Redesigning a nanobody against a transposase

The target was a transposase, possibly a single domain of it: MTIEKLRVLVRVDLDCAKAQVAAQGHVTSKSVNGLYAVMKRANSLTAGMALELDMTRAYIEPDALEELRACSRSRHLPARVDPLQSDYRLSILAPVNPASPGALPTRAA

The starting nanobody, numbered sequentially rather than by an antibody scheme: QVQLQESGGGLVQAGGSLRLSCAASGSLSGGSWLTWYRQAPGKQREWVATMFSRSRKDYASSVEGRFTLSRDNAKNTVYLQMNSLKPEDTAVYYCNLVLGPSKYWGQGTQVTVSS

Predicted starting complex, target first:
């Protein structure tokens, strides 16, 4: 009963091959699997989909953020979610401090 | 460039155990996925288990409770302990490492489980 509510809103622009996936609530090591399911469905809608994962309004566990950032770097979802390792063009919007949703990113020197 | 070498495969009776090893030529740092896949003749490659970074281990439902991942950081090696083996576990087992944009595969090790 204490599973944190994760709400996901999806906006898709098929003409531009772009999808925005916005998360609200808690992104945890468990709830992130629901987010992956949405990302897989969005990615399947057209070739070359650019996914933007917006977590700026979410609380994100450090372990989940680490995995999502690794997905962006590798251009794949975890093998447990996508065993065929399809290509993903994934960008992530998250606060610099995941324990403080909405915190402004620290600018590089 | 990382090289992966699998070992530990072989022939075993049903109910027996084997331990597979995936040794990496470089450090297995954080932020990496090390995944075991298997492929039986005439079947698609199947995900078996994944270790992410240091702390997360995930298993396919068909092996959960029987297979266990572990690692030895000093040897840059990940192990797959396979207990209560079944004939259905017969396959070539492959180790895969994903580290940033790079992906590496081992050569595969044969596991055969007889009745």
């Amino acid at each position: 009963m204490t599973i944190e509510k994760l709400r996901v809103l999806v906006r898709v622009d098929l003409d531009c091959a772009k999808a925005q996936v916005a998360a609200q609530g808690h992104v945890t090591s468990k709830s992130v699997n629901g987010l992956y399911a949405v990302m897989k469905r969005a990615n399947s809608l057209t070739a070359g989909m650019a996914l933007e994962l917006d977590m700026t309004r979410a609380y994100i566990e450090p372990d989940a953020l680490e995995e999502l950032r690794a997905c962006s770097r590798s251009r794949h979802l975890p093998a447990r979610v996508d065993p065929l390792q399809s290509d993903y063009r994934l960008s992530i919007l998250a606060p610099v401090n995941p324990a403080s949703p909405g915190a402004l990113p620290t600018r590089a020197a | 460039q990382v090289q992966l070498q699998e070992s530990g495969g072989g022939l075993v009776q049903a109910g027996g155990s084997l331990r597979l090893s995936c040794a990496a030529s470089g450090s297995l740092s954080g932020g990496s996925w090390l995944t075991w896949y298997r492929q039986a003749p005439g079947k698609q490659r199947e995900w078996v288990a994944t270790m992410f970074s240091r702390s997360r281990k995930d298993y396919a439902s068909s092996v959960e409770g029987r297979f266990t991942l572990s690692r030895d950081n000093a040897k840059n090696t990940v192990y797959l302990q396979m207990n209560s083996l079944k004939p259905e576990d017969t396959a070539v087992y492959y180790c895969n490492l994903v580290l940033g944009p790079s992906k590496y595969w081992g050569q595969g090790t044969q596991v055969t489980v007889s009745s």

All structures, and every judgment of whether a change strengthened, weakened or preserved binding, came from computation rather than measurement.

The first step combined F52→Y in the binder's CDR2 with V98→L in CDR3. F52 had rested against target E66, E67 and A70, while V98 had grazed target S74. The pair was predicted to reduce affinity sharply. The variant could not be placed on the target with confidence, so neither the added hydroxyl nor the longer aliphatic side chain could be singled out.

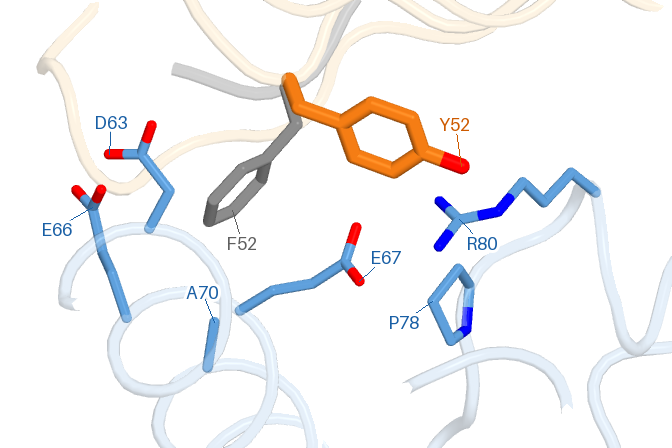
F52→Y overlaid on the earlier pose near target E66, E67 and A70, with the old side chain gray, the new one orange and target residues blue. These views use one predicted model apiece and draw its polar contacts as dashes; the text follows the consensus of the predictions, so the two can differ.

The next step, again from the starting design, paired F52→Y with S53→D. Binder S53, adjacent to the phenylalanine, had lightly touched target E66. This variant was predicted to bind far less tightly than the running best, and its placement was uncertain. An aspartate near E66 might have been repelled, although the tyrosine was also a suspect.

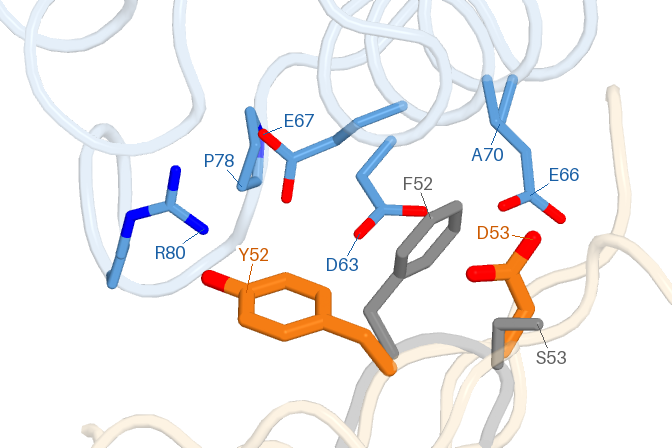
F52→Y and S53→D overlaid on the earlier pose near target E66, E67 and A70.

V98→L was then combined with K103→N, both in CDR3. V98 had only skimmed target S74, and K103 had lain against target H76. The variant probably bound better, according to the model, and became the running best. L98 now packed against S74 and H76, and N103 formed a hydrogen bond with target Q85. Elsewhere, binder Y37 met target P83 and hydrogen-bonded to its backbone, while binder F52 left E66, E67 and A70 for P78. Leucine's extra reach and asparagine's compact amide may both have helped seat the nanobody, but their contributions were not separated.

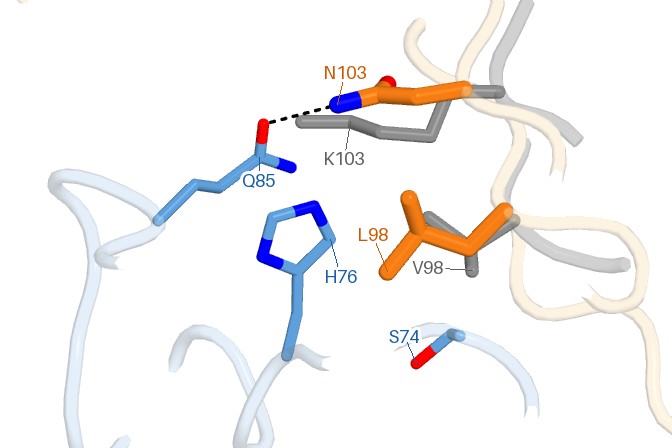
V98→L and K103→N with target S74, H76 and Q85.

On this new background, F52→Y was made alone, where the phenylalanine lay against target P78. Predicted binding was severely impaired. Y52 kept the P78 contact and added a hydrogen bond to target R80, so the contacts did not explain the loss. One possibility was that accommodating a polar hydroxyl cost more than the bond repaid.

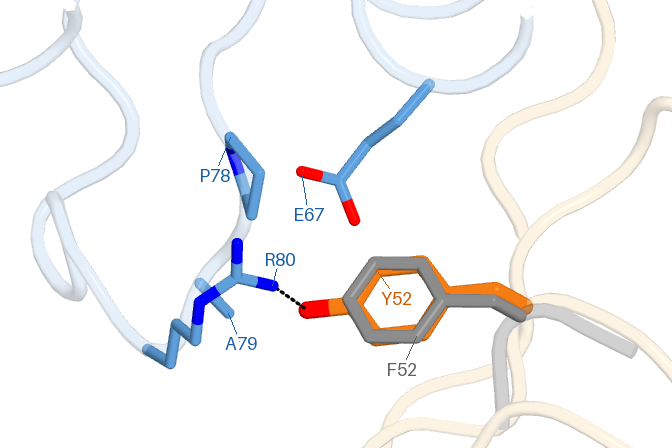
F52→Y with target E67, P78, A79 and R80.

The following step joined F52→Y to G31→K in CDR1. Binder G31 had brushed target R73, and F52 had contacted P78. Together the changes greatly reduced computed affinity. K31 brought a positive charge close to R73, while Y52 hydrogen-bonded to R80 and no longer packed against P78. Repulsion was plausible, but the tyrosine alone had already been enough for a large predicted loss.

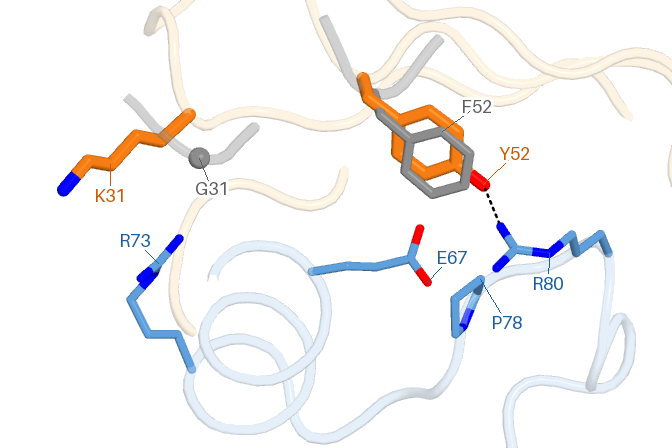
G31→K and F52→Y with target E67, R73, P78 and R80.

Next came G30→E in CDR1 with L98→H in CDR3. Binder G30 had made no lasting contact, whereas L98 had lain against target S74 and H76. The variant was expected to bind much less tightly than the running best, and no reliable complex emerged. A polar imidazole may have replaced leucine's packing poorly, though the glutamate's part was unknown.

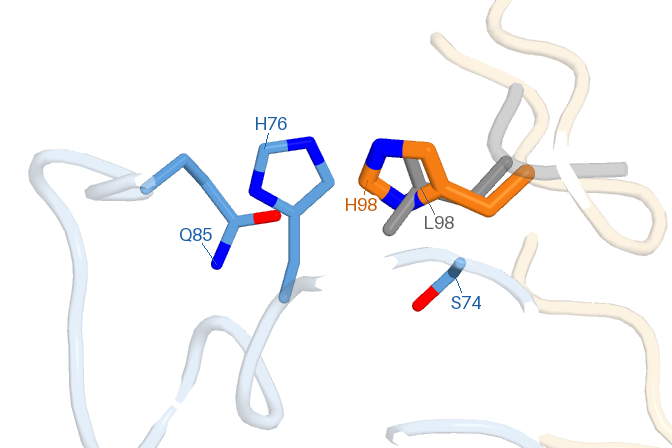
L98→H with target S74, H76 and Q85.

G30→M then altered the same non-contacting glycine on its own. The model indicated that the variant probably bound about equally well, and the change was not kept. M30 likewise found no stable partner, suggesting that this position could accept a long side chain without profiting from it.

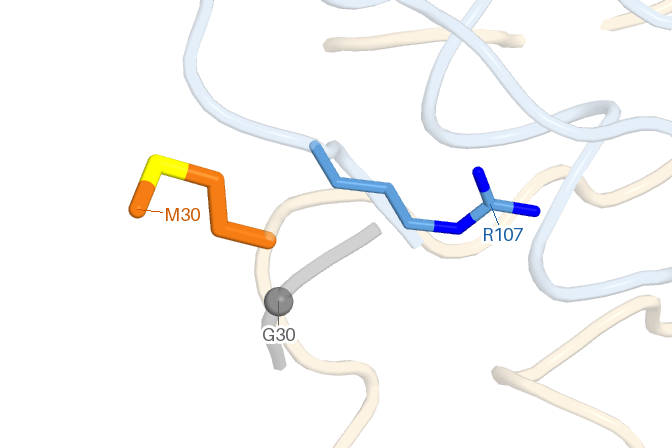
G30→M with target R107.

Another step combined G30→A, at that glycine, with N96→S in CDR3. Binder N96 had hydrogen-bonded to target Q85. Modelled binding was greatly impaired, and the nanobody had no dependable position on the target. Since position 30 had tolerated methionine, serine was the likelier cause: it can form hydrogen bonds, but may have been too short to reach Q85.

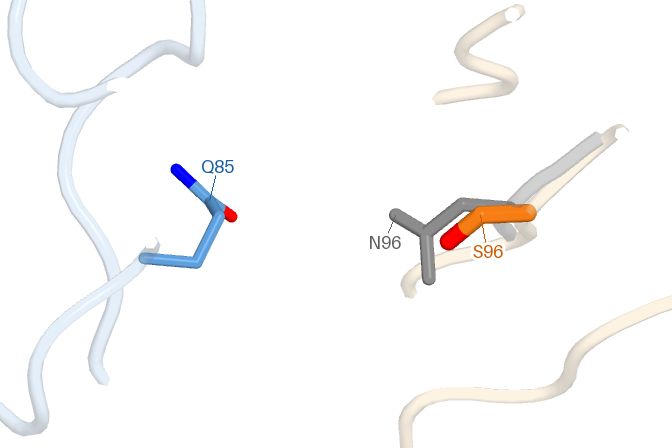
N96→S with target Q85.

N103→L replaced the binder's other asparagine that hydrogen-bonded to target Q85. The substitution caused a large fall in predicted affinity and left the binding geometry unresolved. Leucine resembles asparagine in size but has no side-chain donor or acceptor, so the result pointed to the importance of the amide.

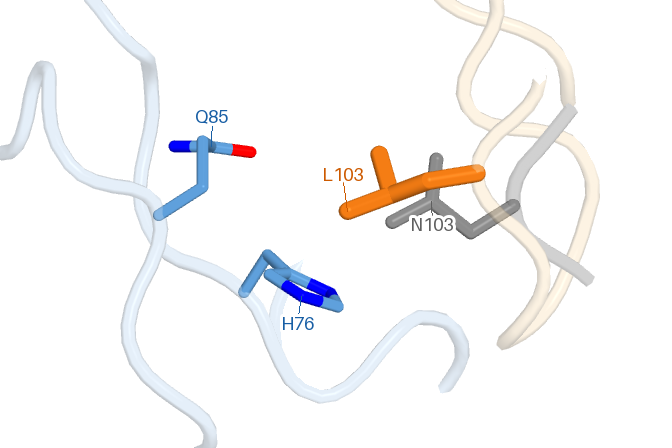
N103→L with target H76 and Q85.

In CDR1, W33→R replaced a tryptophan that had spanned target E67, A70, C71 and P78. The variant was computed to bind far more weakly than the running best, with no trustworthy placement. Arginine could in principle have paired with E67, but its flexible, charged side chain was probably a poor substitute for a broad ring over this largely nonpolar patch.

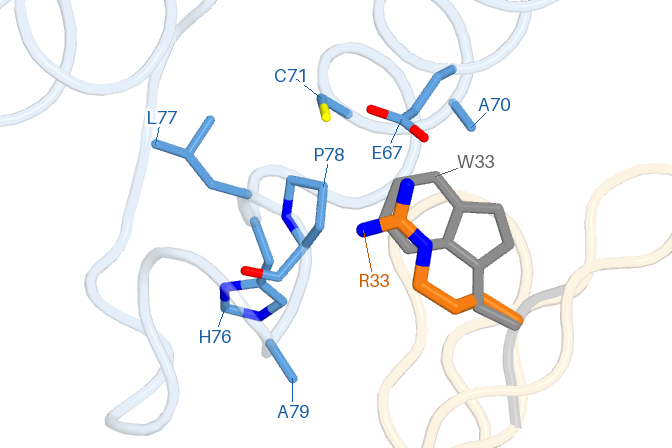
W33→R overlaid on the earlier pose near target E67, A70, C71 and P78.

L99→D changed a CDR3 residue that had no persistent contact with the target. By prediction the variant probably bound better, and it became the running best, retaining L98 and N103. D99 made no steady contact either, although binder F52 regained its packing against target E67. The contacts offered no direct explanation; aspartate may have suited an exposed position or subtly altered the loop's shape.

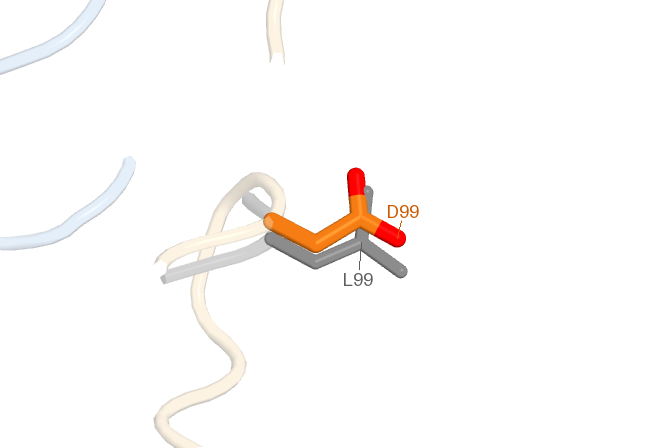
L99→D, with no target residue near enough to be drawn.

From this design, L98→P was combined with N103→I. L98 had contacted target S74 and H76, and N103 had bonded to Q85. Binding was predicted to be badly impaired, and the complex could not be modelled with confidence. Proline restricts the backbone and isoleucine lacks an amide, so either could have unsettled CDR3.

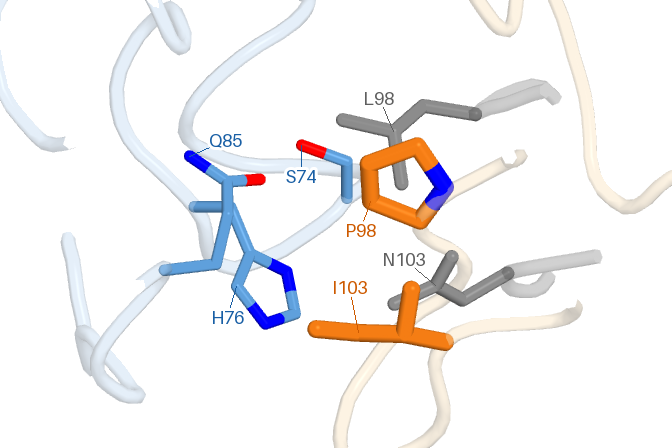
L98→P and N103→I with target S74, H76 and Q85.

T50→I changed a CDR2 threonine that had just reached target A79. The substitution markedly lowered predicted affinity and gave no convincing complex. So slight a contact hardly accounted for this; the larger side chain may have crowded the site, or the threonine hydroxyl may have supported the binder's own structure.

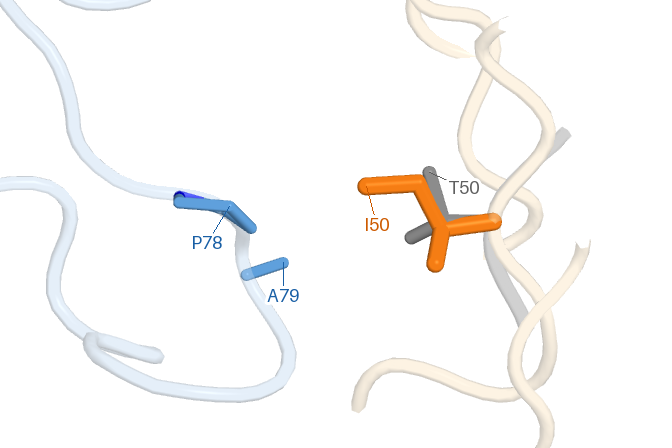
T50→I with target P78 and A79.

R56→H in CDR2 was next paired with N96→W in CDR3. Binder R56 had formed a salt bridge with target E67 while lying near the similarly charged R80, and N96 had bonded to Q85. The variant was predicted to bind much less tightly than the running best, and its orientation was unclear. Short, mostly uncharged histidine would be unlikely to keep the salt bridge, and bulky tryptophan might not fit beside Q85; either could have been responsible.

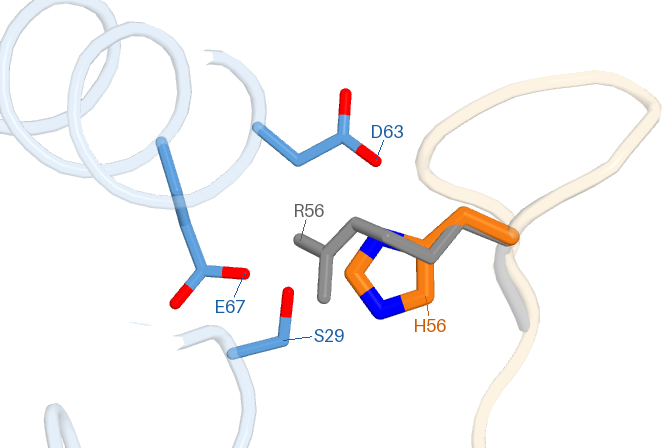
R56→H overlaid on the earlier pose near target S29, D63 and E67.

T50→V and R56→F were then made together in CDR2, where T50 had grazed target A79 and R56 had paired with E67. The variant probably bound far worse, as modelled, and had no reliable placement. Phenylalanine could not form the salt bridge. Valine, like isoleucine earlier, lacked the threonine hydroxyl, although the pairing prevented a verdict on either change.

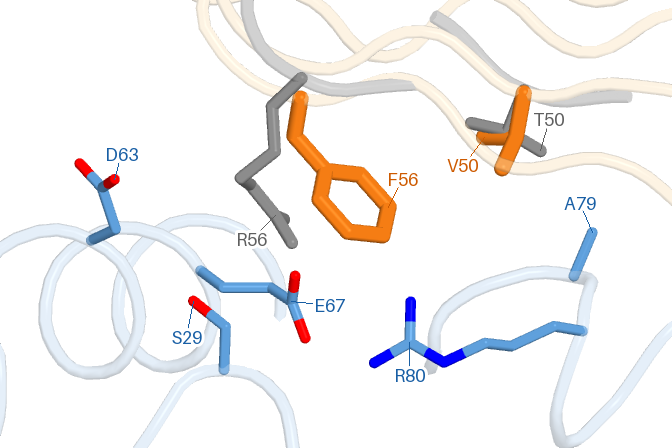
T50→V and R56→F overlaid on the earlier pose near target E67, A79 and R80.

L98→V with N103→K restored two starting residues while retaining D99. L98 had packed against target S74 and H76, and N103 had bonded to Q85. Computed binding was strongly impaired. V98 only brushed S74, and K103 left Q85 to lie against H76 and hydrogen-bond to the S74 backbone. Binder F52 regained E66 and A70, and binder R56 bonded to the backbone of target S29, but W33 lost E67 and P78, and Y37 no longer packed against P83. The leucine and asparagine together thus appeared to influence the seating of the whole interface.

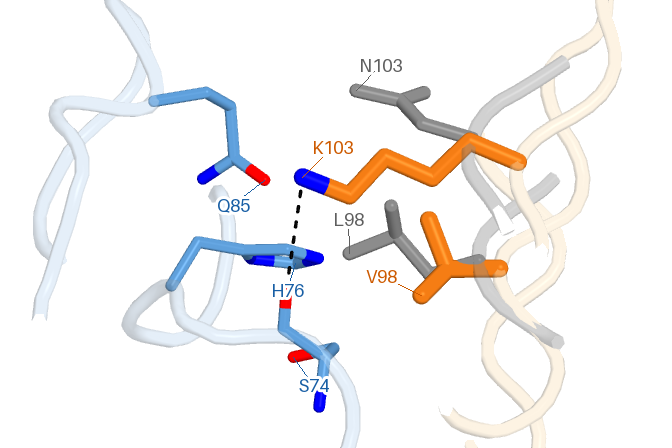
L98→V and N103→K with target S74, H76 and Q85.

G100→L was combined with N103→D, both in CDR3. Binder G100 had lightly touched target R73 and S74, and N103 had bonded to Q85. The pair was predicted to reduce affinity greatly, leaving no credible arrangement of the complex. Leucine may have crowded the target or strained a turn that needed glycine, while aspartate removed the amide's donor and added a charge. Their effects could not be separated.

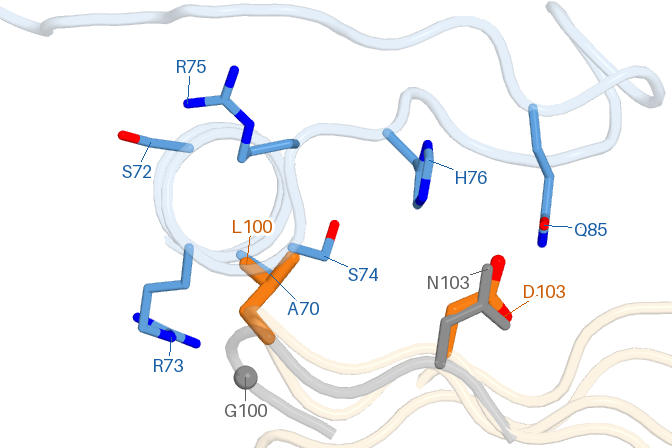
G100→L and N103→D overlaid on the earlier pose near target R73, S74, H76 and Q85.

The best design overall carried V98→L, L99→D and K103→N. It had a confidently modelled interface and was predicted to bind far better than the starting nanobody.

Its sequence was: QVQLQESGGGLVQAGGSLRLSCAASGSLSGGSWLTWYRQAPGKQREWVATMFSRSRKDYASSVEGRFTLSRDNAKNTVYLQMNSLKPEDTAVYYCNLLDGPSNYWGQGTQVTVSS

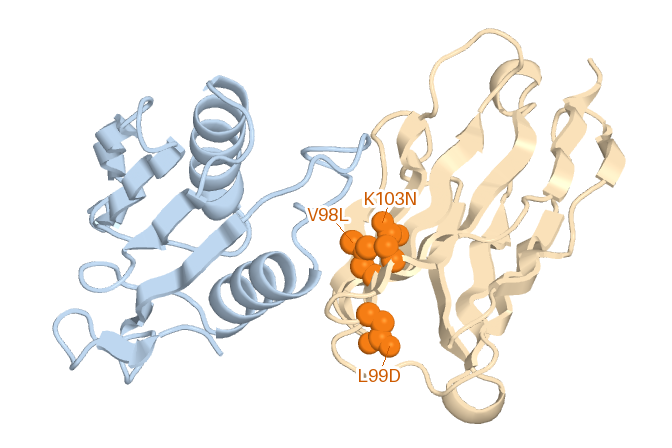
The final complex, with the target pale blue, the binder pale orange and the side chains that differ from the start as orange spheres.

Against this target, the predictions favored aromatic packing flanked by well-matched polar groups. Binder W33 covered target E67, A70, C71 and P78, and F52 lay against E67 and P78. In CDR3, leucine at 98 fitted against target S74 and H76, while asparagines at 96 and 103 hydrogen-bonded to Q85. Aspartate was preferred to leucine at 99 despite making no steady contact. Binder R56 formed a salt bridge with target E67, and D58 with R80. In the framework, Y37 engaged target P83, and W47 lay against A79 and R80; these two and D58 were never varied.

The predictions argued most directly against arginine at binder position 33, isoleucine at 50, tyrosine at 52 and leucine at 103. With less certainty, because the changes came in pairs, they discouraged replacing R56, N96, L98 or G100, and placing like charges near target E66 or R73.